The starting design was a 67-residue minibinder that laid two helices, and the loop between them, against a DUF6879 domain-containing protein from Amycolatopsis. Every structure here was computed, and the effect of each replacement was inferred from a prediction, with nothing measured.

Target sequence: MQQVEESEEAGSELSSPTEYLDLMSFKRTSFRLQLLQTYRVRSERAAFEQFIREGTYDVPLDDPRLARQREHLCGGRVLQRVQVVVPPVSDYLRFSFGYFRHFAEAGEDIRILEASRYSAIGLPDHDFVLLDDEVVIKLRHSSEDGQPTSREPLVNVDVAKFRGYRDRALEAAIPFDEYVARLSN

Starting binder sequence: MEEEDEEREEEKRRLERMLEILRAMMEQLAGFDYDSLGPEERPEEIEEDKRLAEQYRKVLREFLRLQ

Folding the sequences together gives this model.
């Protein structure tokens, strides 16, 4: 049972159940579409407060999401993520880009999709995760603050349609590093 | 082999993967420290537990129907 082994690890065990969805026991690939400009993530709370107060922060290296991501990447799994950005870049996303730098440096394929392009290519109006090219999980969040509220596996879904959404999102988005470089210019 | 048989086998594999993922989610949720949440947030996490168990049973029924 995985639960016994995880209870022996130091630090934060879980920040929020929904935060572990895209790091769960998929075997090969995970793709996530992220639409919100703000997410409420418990493990980020202190760092986000520092960022708002000081304009900078140190990514907490003991955040379990970093360890989980490395585990997936070391296991040869592919992690992909497209974040939609509505300019101007929100305070939360400017903060979140600090985490993105760590995720991308470790090997996650993170891309940015500007909202005008998102609107033009027929993507769904909700976050979702596509695992192993086969399993679609719809993600819901509070409209007030972006707190995760549900993870809904879609039974009887046209999976090929979601593979298409992933492919279109990836094609239309630009790599995170390129996006940030454009902001600096 | 009929195309319908191939489609059914693909759907069975997909549902089996979904069951594995749902089980992993429920196991992680069972290890979650609900006392670390603020009072306002705890009821939503409890409802998510119930929702996941219901989704697991739903997927299991569909998987068994295709056997």
């Amino acid at each position: 049972m995985q639960q016994v082994e995880e209870s022996e690890e130091a630090g934060s065990e879980l920040s929020s159940p929904t935060e572990y969805l895209d790091l769960m026991s998929f075997k090969r690939t995970s793709f996530r579409l992220q639409l919100l400009q703000t997410y409420r993530v418990r493990s980020e709370r202190a760092a986000f407060e520092q960022f708002i107060r000081e304009g900078t922060y140190d990514v907490p290296l003991d955040d379990p999401r970093l360890a989980r991501q490395r585990e997936h990447l070391c296991g040869g799994r592919v992690l992909q993520r497209v974040q939609v950005v509505v300019p101007p870049v929100s305070d939360y996303l400017r903060f979140s880009f600090g985490y993105f730098r760590h995720f991308a440096e470790a090997g996650e394929d993170i891309r940015i999709l500007e909202a005008s392009r998102y609107s033009a290519i027929g993507l769904p109006d909700h976050d979702f995760v596509l695992l192993d090219d086969e399993v679609v999980i719809k993600l819901r969040h509070s409209s007030e603050d972006g707190q995760p509220t549900s993870r809904e596996p879609l039974v009887n879904v046209d999976v090929a349609k979601f593979r298409g959404y992933r492919d279109r999102a990836l094609e239309a988005a630009i790599p995170f590093d390129e996006y940030v470089a454009r902001l600096s210019n | 082999m009929e195309e319908e048989d191939e489609e059914r086998e693909e759907e069975k594999r997909r549902l089996e993967r979904m069951l594995e993922i749902l089980r992993a989610m429920m196991e992680q949720l069972a290890g979650f420290d609900y006392d670390s949440l603020g009072p306002e947030e705890r009821p939503e996490e409890i409802e998510e537990d119930k929702r996941l168990a219901e989704q697991y049973r739903k997927v299991l029924r569909e998987f068994l129907r295709l056997q």

Along the binder's first helix, Met18, Ile21 and Leu22 covered a hydrophobic patch on the target's strands, including Leu131, Val135 and Pro153, while Arg17 formed a salt bridge with the target's Asp132. Binder Met25, Leu29 and Phe32 continued the interface toward the target helix carrying Pro17 and Leu21. The second helix was more polar, pairing Glu41 and Glu45 with the target's Arg42, and Glu48 with its Arg151.

The first variant, Leu15Met + Arg17Met + Phe32Leu + Glu44Trp, was expected to make little difference. Met17 gave up the salt bridge but still lay against the target's Asp132 and Val135. Met15 remained peripheral, Leu32 only grazed the target's Pro17, and Trp44 settled onto target residues 148 to 150. The pose shifted, and gains may have offset losses. The starting design remained the running best.

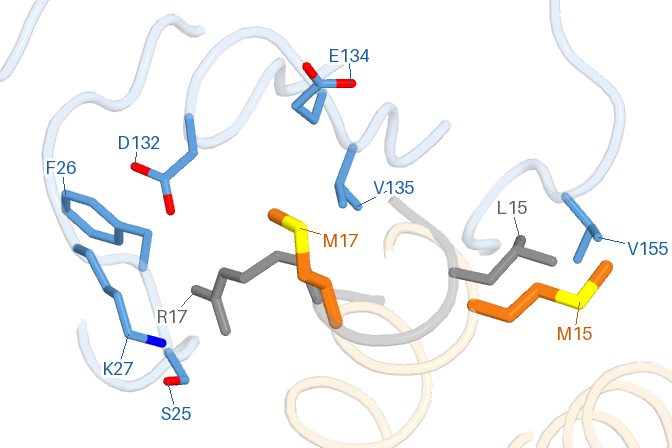
Arg17Met and Leu15Met near the target's Asp132, Val135 and Val155, with old side chains gray, new ones orange and target residues blue. In every panel, a dashed line is a polar contact in that particular model; the text goes by what most predictions agree on, which may be fewer bonds.

Ile21Val + Ser36Lys + Lys58Glu was expected to help, and became the running best. The smaller Val21 kept its hold on the target's Leu131 and Val135, Lys36 reached the target's Gly11, and position 58 still had no lasting contact. Binder Met25 and Leu52 gained packing on the target's Pro153, suggesting a snugger fit, though no single replacement could be credited.

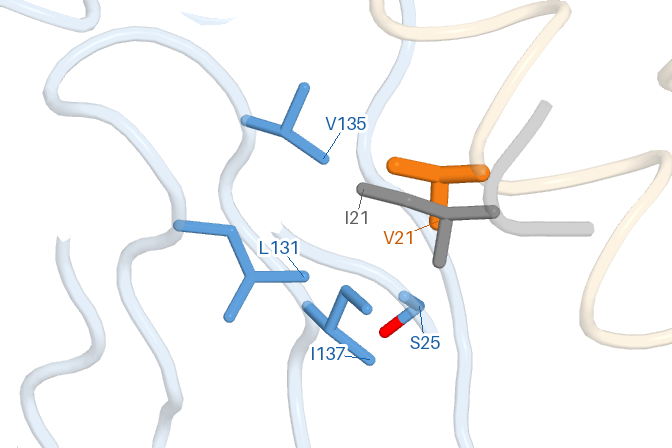
Ile21Val beside the target's Leu131, Val135 and Ile137.

Next came Leu22Ile + Leu37Met, which was expected to help and was carried forward. Ile22 rested on the target's Pro153 just as leucine had, and Met37 lost a faint contact with the target's Arg42. These local changes explained little, although elsewhere binder Glu10 found the target's Arg163 and Glu45 hydrogen-bonded to its Ser16.

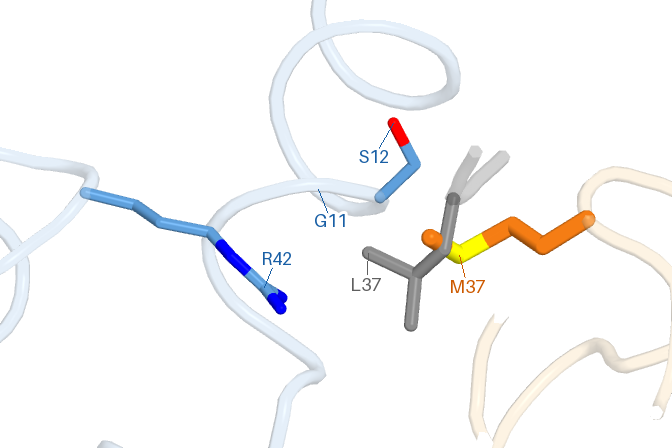
Leu37Met with the target's Gly11, Ser12 and Arg42.

Ala24Val + Leu52Tyr was expected to hurt, and was set aside. Val24 now pressed on the target's Ser25, while Tyr52 kept contact with its Pro153 and added hydrogen bonds to its Arg151. The richer contacts did not explain the loss; perhaps the extra bulk fitted poorly.

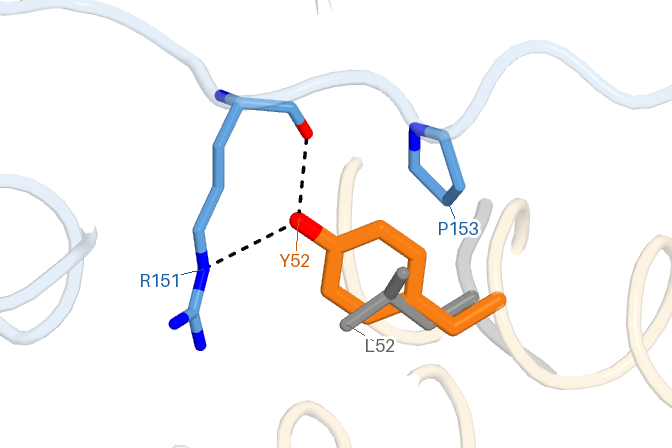
Leu52Tyr beside the target's Arg151 and Pro153.

With Met25Gln + Phe32His, the change was expected to hurt badly, and the binder could no longer be placed with confidence. Met25 had packed against the target's Leu23, Arg151 and Pro153, and Phe32 against its Ser15, Ser16 and Pro17. Both replacements put polar groups where nonpolar ones had covered the target, a plausible cost at either site.

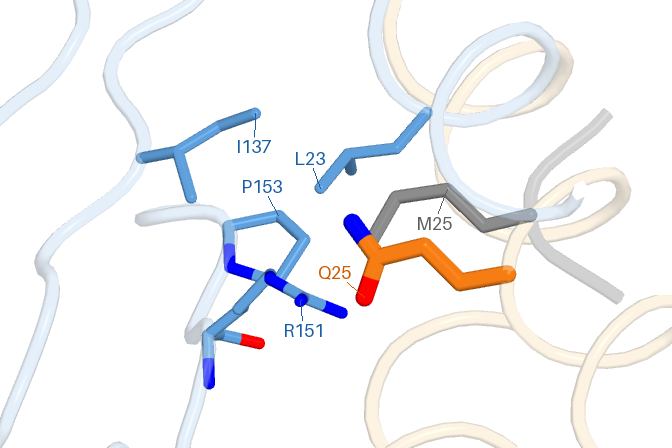
Met25Gln among the target's Leu23, Ile137, Arg151 and Pro153.

Arg17Glu + Arg42Val was also expected to hurt severely, leaving no reliable pose. The binder's Arg42 had made no stable contact, whereas its Arg17 had paired with the target's Asp132. A glutamate there would face another negative charge, making repulsion the likelier explanation.

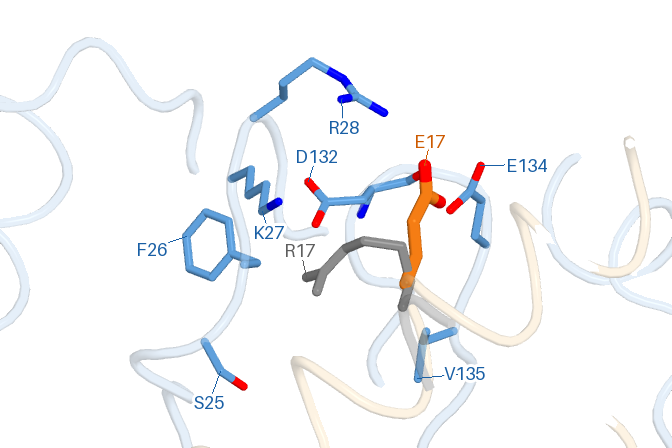
Arg17Glu, laid onto the earlier design's pose, near the target's Lys27, Asp132 and Glu134.

Leu29Val + Glu48Gln + Arg51Leu + Gln55Lys was expected to help, and all four replacements entered the running best. Gln48 traded a salt bridge with the target's Arg151 for a hydrogen bond to that residue's backbone, and also reached its Pro17. Lys55 exchanged a backbone hydrogen bond at the target's Pro153 for a salt bridge with its Glu152. Leu51 stayed against that glutamate, and Val29 against the target's Pro17. The second helix may thus have matched the target's strand better.

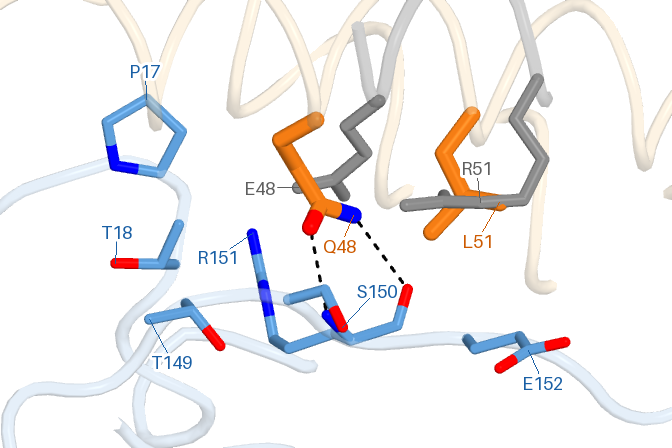
Glu48Gln and Arg51Leu with the target's Pro17, Arg151 and Glu152.

For Glu10Arg + Glu41Asp, no real change was expected, and neither was kept. Position 10 had no persistent contact before or after. Asp41 added a salt bridge to the target's Arg42, which glutamate had simply leaned on, but binder Arg17 lost its packing on the target's Val135.

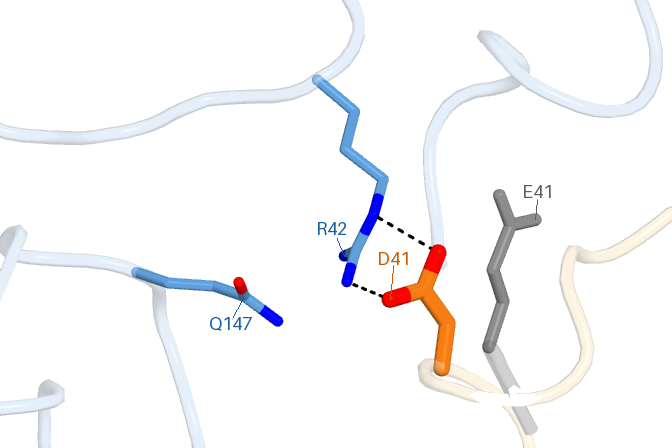
Glu41Asp near the target's Arg42 and Gln147.

Met18Gln + Arg42Gln was expected to hurt. Binder position 42 stayed clear of the target, which pointed toward position 18. Methionine had spanned the target's Val135, Pro153 and Val155; glutamine kept only Val135 and bonded to the backbone of its Leu154. Binder Arg14 also lost backbone hydrogen bonds. The new polar contact apparently could not repay the lost hydrophobic cover.

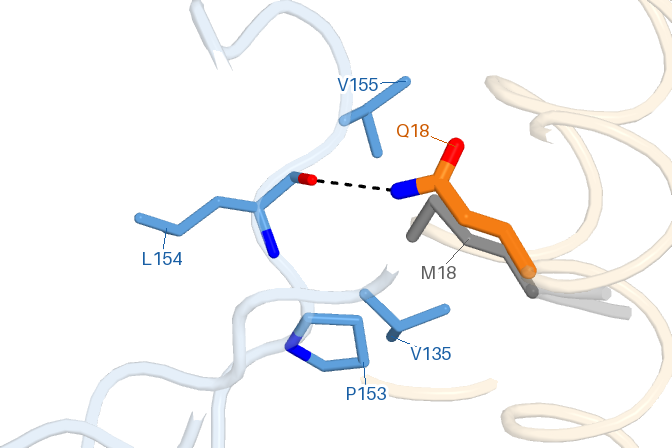
Met18Gln beside the target's Val135, Pro153, Leu154 and Val155.

Arg17Ala + Met18Gln + Ala24Asp + Glu41Asp was expected to hurt greatly, and gave no trustworthy placement. It removed the side chain that paired with the target's Asp132, made the contact with its Val135 more polar, and introduced a charge near its Ser25. These costs probably accumulated, while Asp41 had already appeared tolerable.

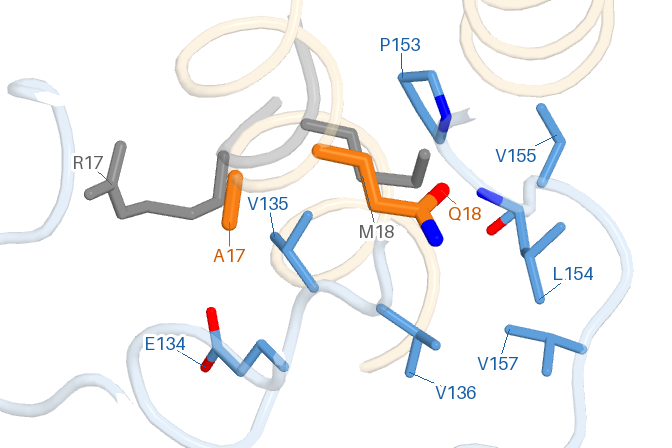
Arg17Ala and Met18Gln, laid onto the earlier design's pose, near the target's Val135, Pro153 and Val155.

The pair Glu41Asp + Glu45Ala was expected to help, giving a new running best. Asp41 formed a salt bridge with the target's Arg42 and touched its Pro17. Ala45 stayed on that proline but gave up glutamate's hydrogen bonds to the target's Ser16 and Thr18. Meanwhile binder Met25, Val29 and Gln48 all gained packing on the target's Leu21. Since Asp41 had brought no gain alongside Glu10Arg, the small alanine may have let the binder reseat, though it was never tried alone.

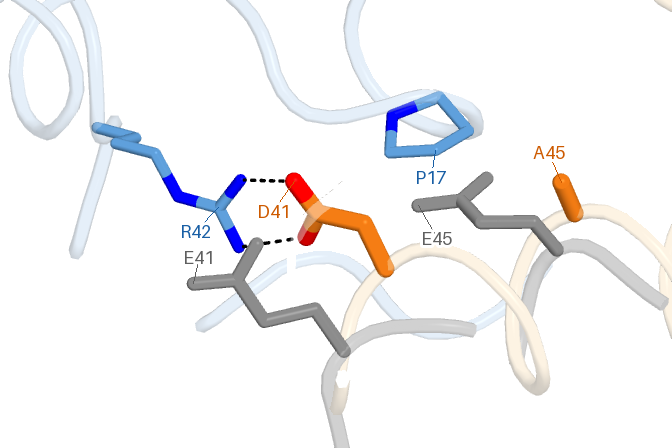
Glu41Asp and Glu45Ala by the target's Pro17 and Arg42, with the old binder laid onto the new pose.

Glu11Leu + Arg17Ala + Asp49Tyr was expected to hurt considerably. Positions 11 and 49 made no lasting target contact in either form. Ala17 lost the salt bridge with the target's Asp132 and scarcely reached its Val135, and binder Arg14 lost a bond to the backbone of the target's Glu134. That suggested a loosened end of the first helix.

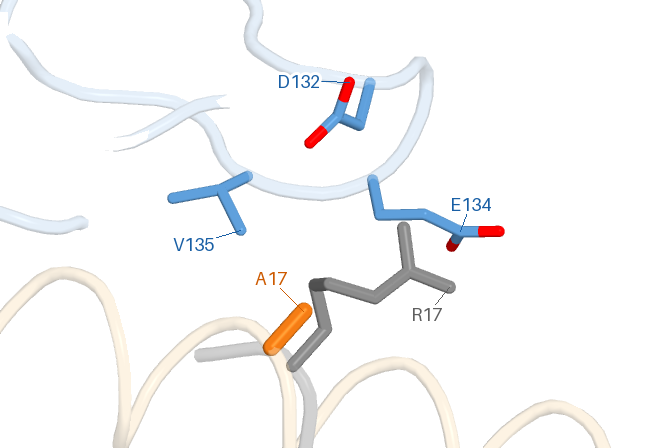
Arg17Ala facing the target's Asp132, Glu134 and Val135.

Val21Gln + Ile22Phe + Met25Leu was expected to hurt heavily, and its pose was uncertain. Val21 had rested on the target's Ser25 and Val135, Ile22 on its Pro153, and Met25 on its Leu21 and Ile137. Added polarity, added bulk and a branched replacement for flexible methionine could each have spoiled this central fit.

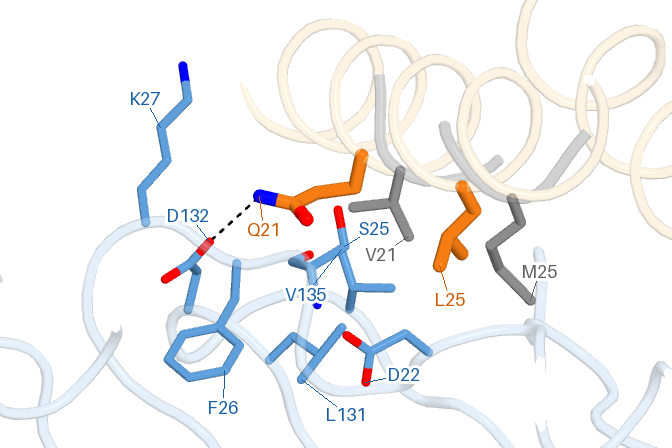
Met25Leu and Val21Gln near the target's Ser25, Leu131 and Val135.

In the case of Arg17Ala + Phe32Met, the replacements were expected to hurt. Met32 preserved the packing on the target's Pro17, while Ala17 again lost Asp132 and most of its contact with Val135 on the target. Because methionine at 17 had been tolerated in an earlier combination, the reach of this side chain may have mattered as well as its charge.

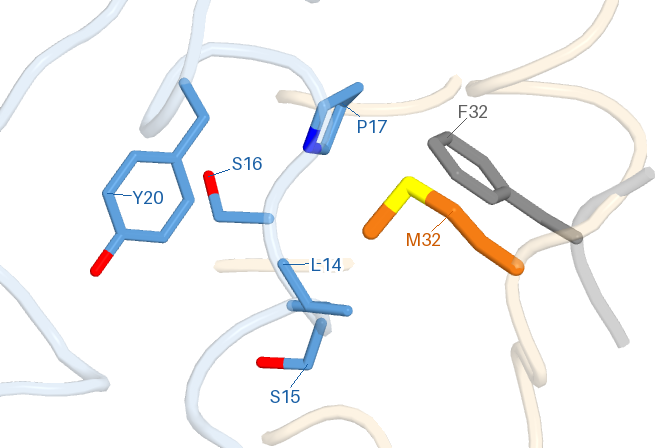
Phe32Met beside the target's Ser16, Pro17 and Tyr20.

Met18Asn + Val21Ala + Glu44Asn was expected to hurt a great deal, with no dependable pose. Met18 and Val21 had both covered the target's Val135, and Glu44 had hydrogen-bonded to its Thr18. Shortening all three probably left the hydrophobic patch underfilled and put the threonine out of reach.

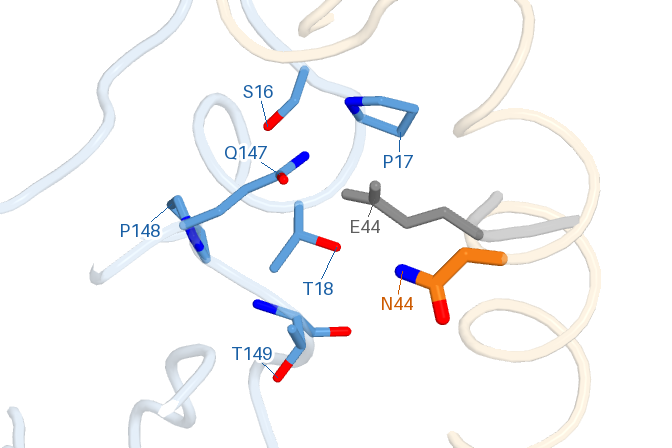
Glu44Asn, laid onto the earlier design's pose, near the target's Pro17, Thr18 and Thr149.

Ala24Lys + Gln48Arg was expected to hurt sharply, and no convincing complex emerged. Ala24 had just brushed the target's Ser25, while Gln48 had packed on its Leu21 and bonded to the backbone of its Arg151. Arginine would bring like charge toward Arg151, and lysine may have crowded a site where valine and aspartate had also accompanied losses.

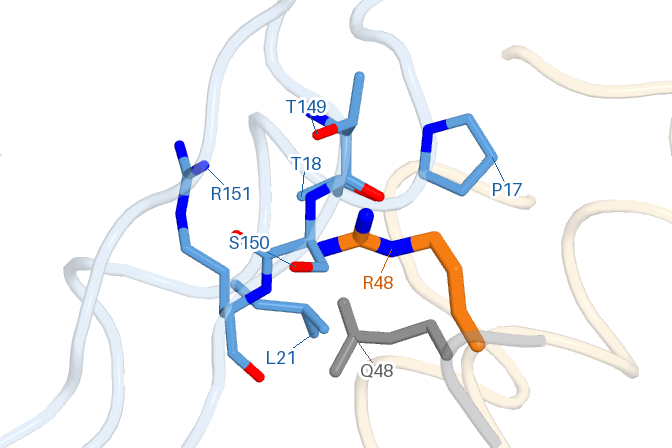
Gln48Arg, laid onto the earlier design's pose, among the target's Pro17, Leu21 and Arg151.

Met18Leu + Met37Phe + Asp41Asn + Glu58Asp was expected neither to help nor to hurt, so the running best stood. Leu18 retained the target's Val135 and Val155, consistent with a need for nonpolar bulk there. Phe37 reached the target's Leu14 and Ser15, Asn41 held its Arg42 by a hydrogen bond in place of the salt bridge, and Asp58 stayed on its Val155.

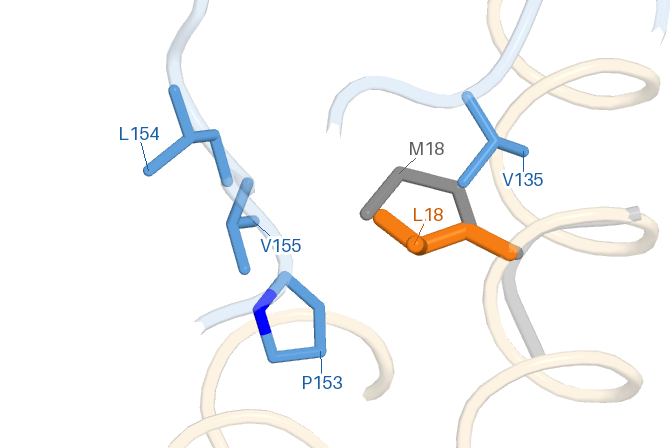
Met18Leu beside the target's Val135, Pro153 and Val155.

Ile22Arg + Met37Gln + Glu44Arg + Glu58Asp was expected to hurt markedly, and the binder's position became unclear. Arg22 put a charge where isoleucine had covered the target's Pro153, and Arg44 removed the carboxylate that had bonded to its Thr18. These seemed likelier causes than the changes at peripheral position 37 or at 58, where aspartate had been tolerated.

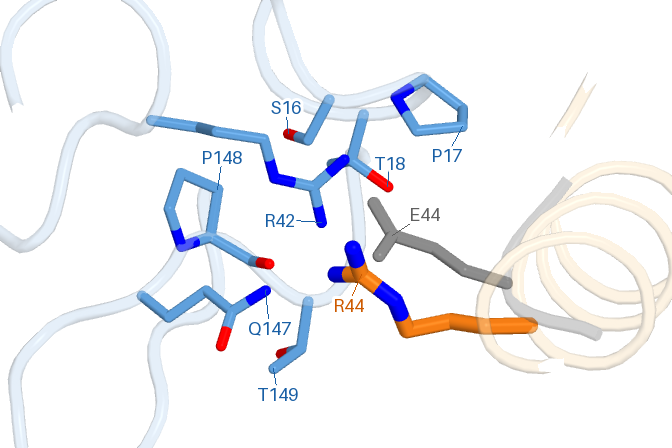
Glu44Arg, laid onto the earlier design's pose, near the target's Thr18, Arg42 and Gln147.

The best design overall was the one reached with Glu41Asp + Glu45Ala, which also carried Ile21Val, Leu22Ile, Leu29Val, Ser36Lys, Leu37Met, Glu48Gln, Arg51Leu, Gln55Lys and Lys58Glu. Its interface was predicted with confidence, and together the replacements were expected to help greatly relative to the start.

Final binder sequence: MEEEDEEREEEKRRLERMLEVIRAMMEQVAGFDYDKMGPEDRPEAIEQDKLLAEKYREVLREFLRLQ

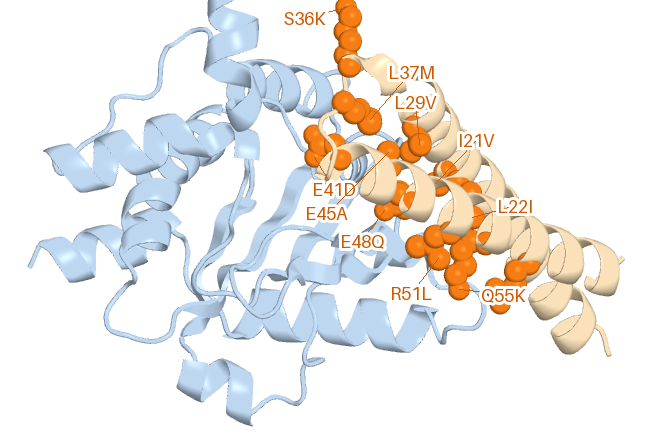
The whole final complex, with the target pale blue, the binder pale orange and side chains that differ from the start as orange spheres.

Although replacements always came in groups, the predictions favored a recognizable binder. Its first helix offered nonpolar side chains: methionine or leucine at 18 and valine at 21 over the target's Val135, isoleucine at 22 on its Pro153, and methionine at 25 against its Leu21 and Ile137. Beside these, a long side chain at 17, preferably arginine, reached the target's Asp132, and Arg14 bonded to the target's backbone. A hydrophobic residue at 32 and a small alanine at 45 met the target's Pro17. The second helix supplied matched polar groups, with Asp41 for the target's Arg42, Glu44 for its Thr18, Gln48 for the backbone of its Arg151 and Lys55 for its Glu152.

The predictions weighed against combinations with polar or charged residues at binder positions 18, 21, 22 or 25, alanine or glutamate at 17, anything larger than alanine at 24, or arginine at 48. Extra hydrogen bonds were no guarantee of improvement; what the predictions favored most consistently was keeping the target's hydrophobic surface covered by side chains that fitted it.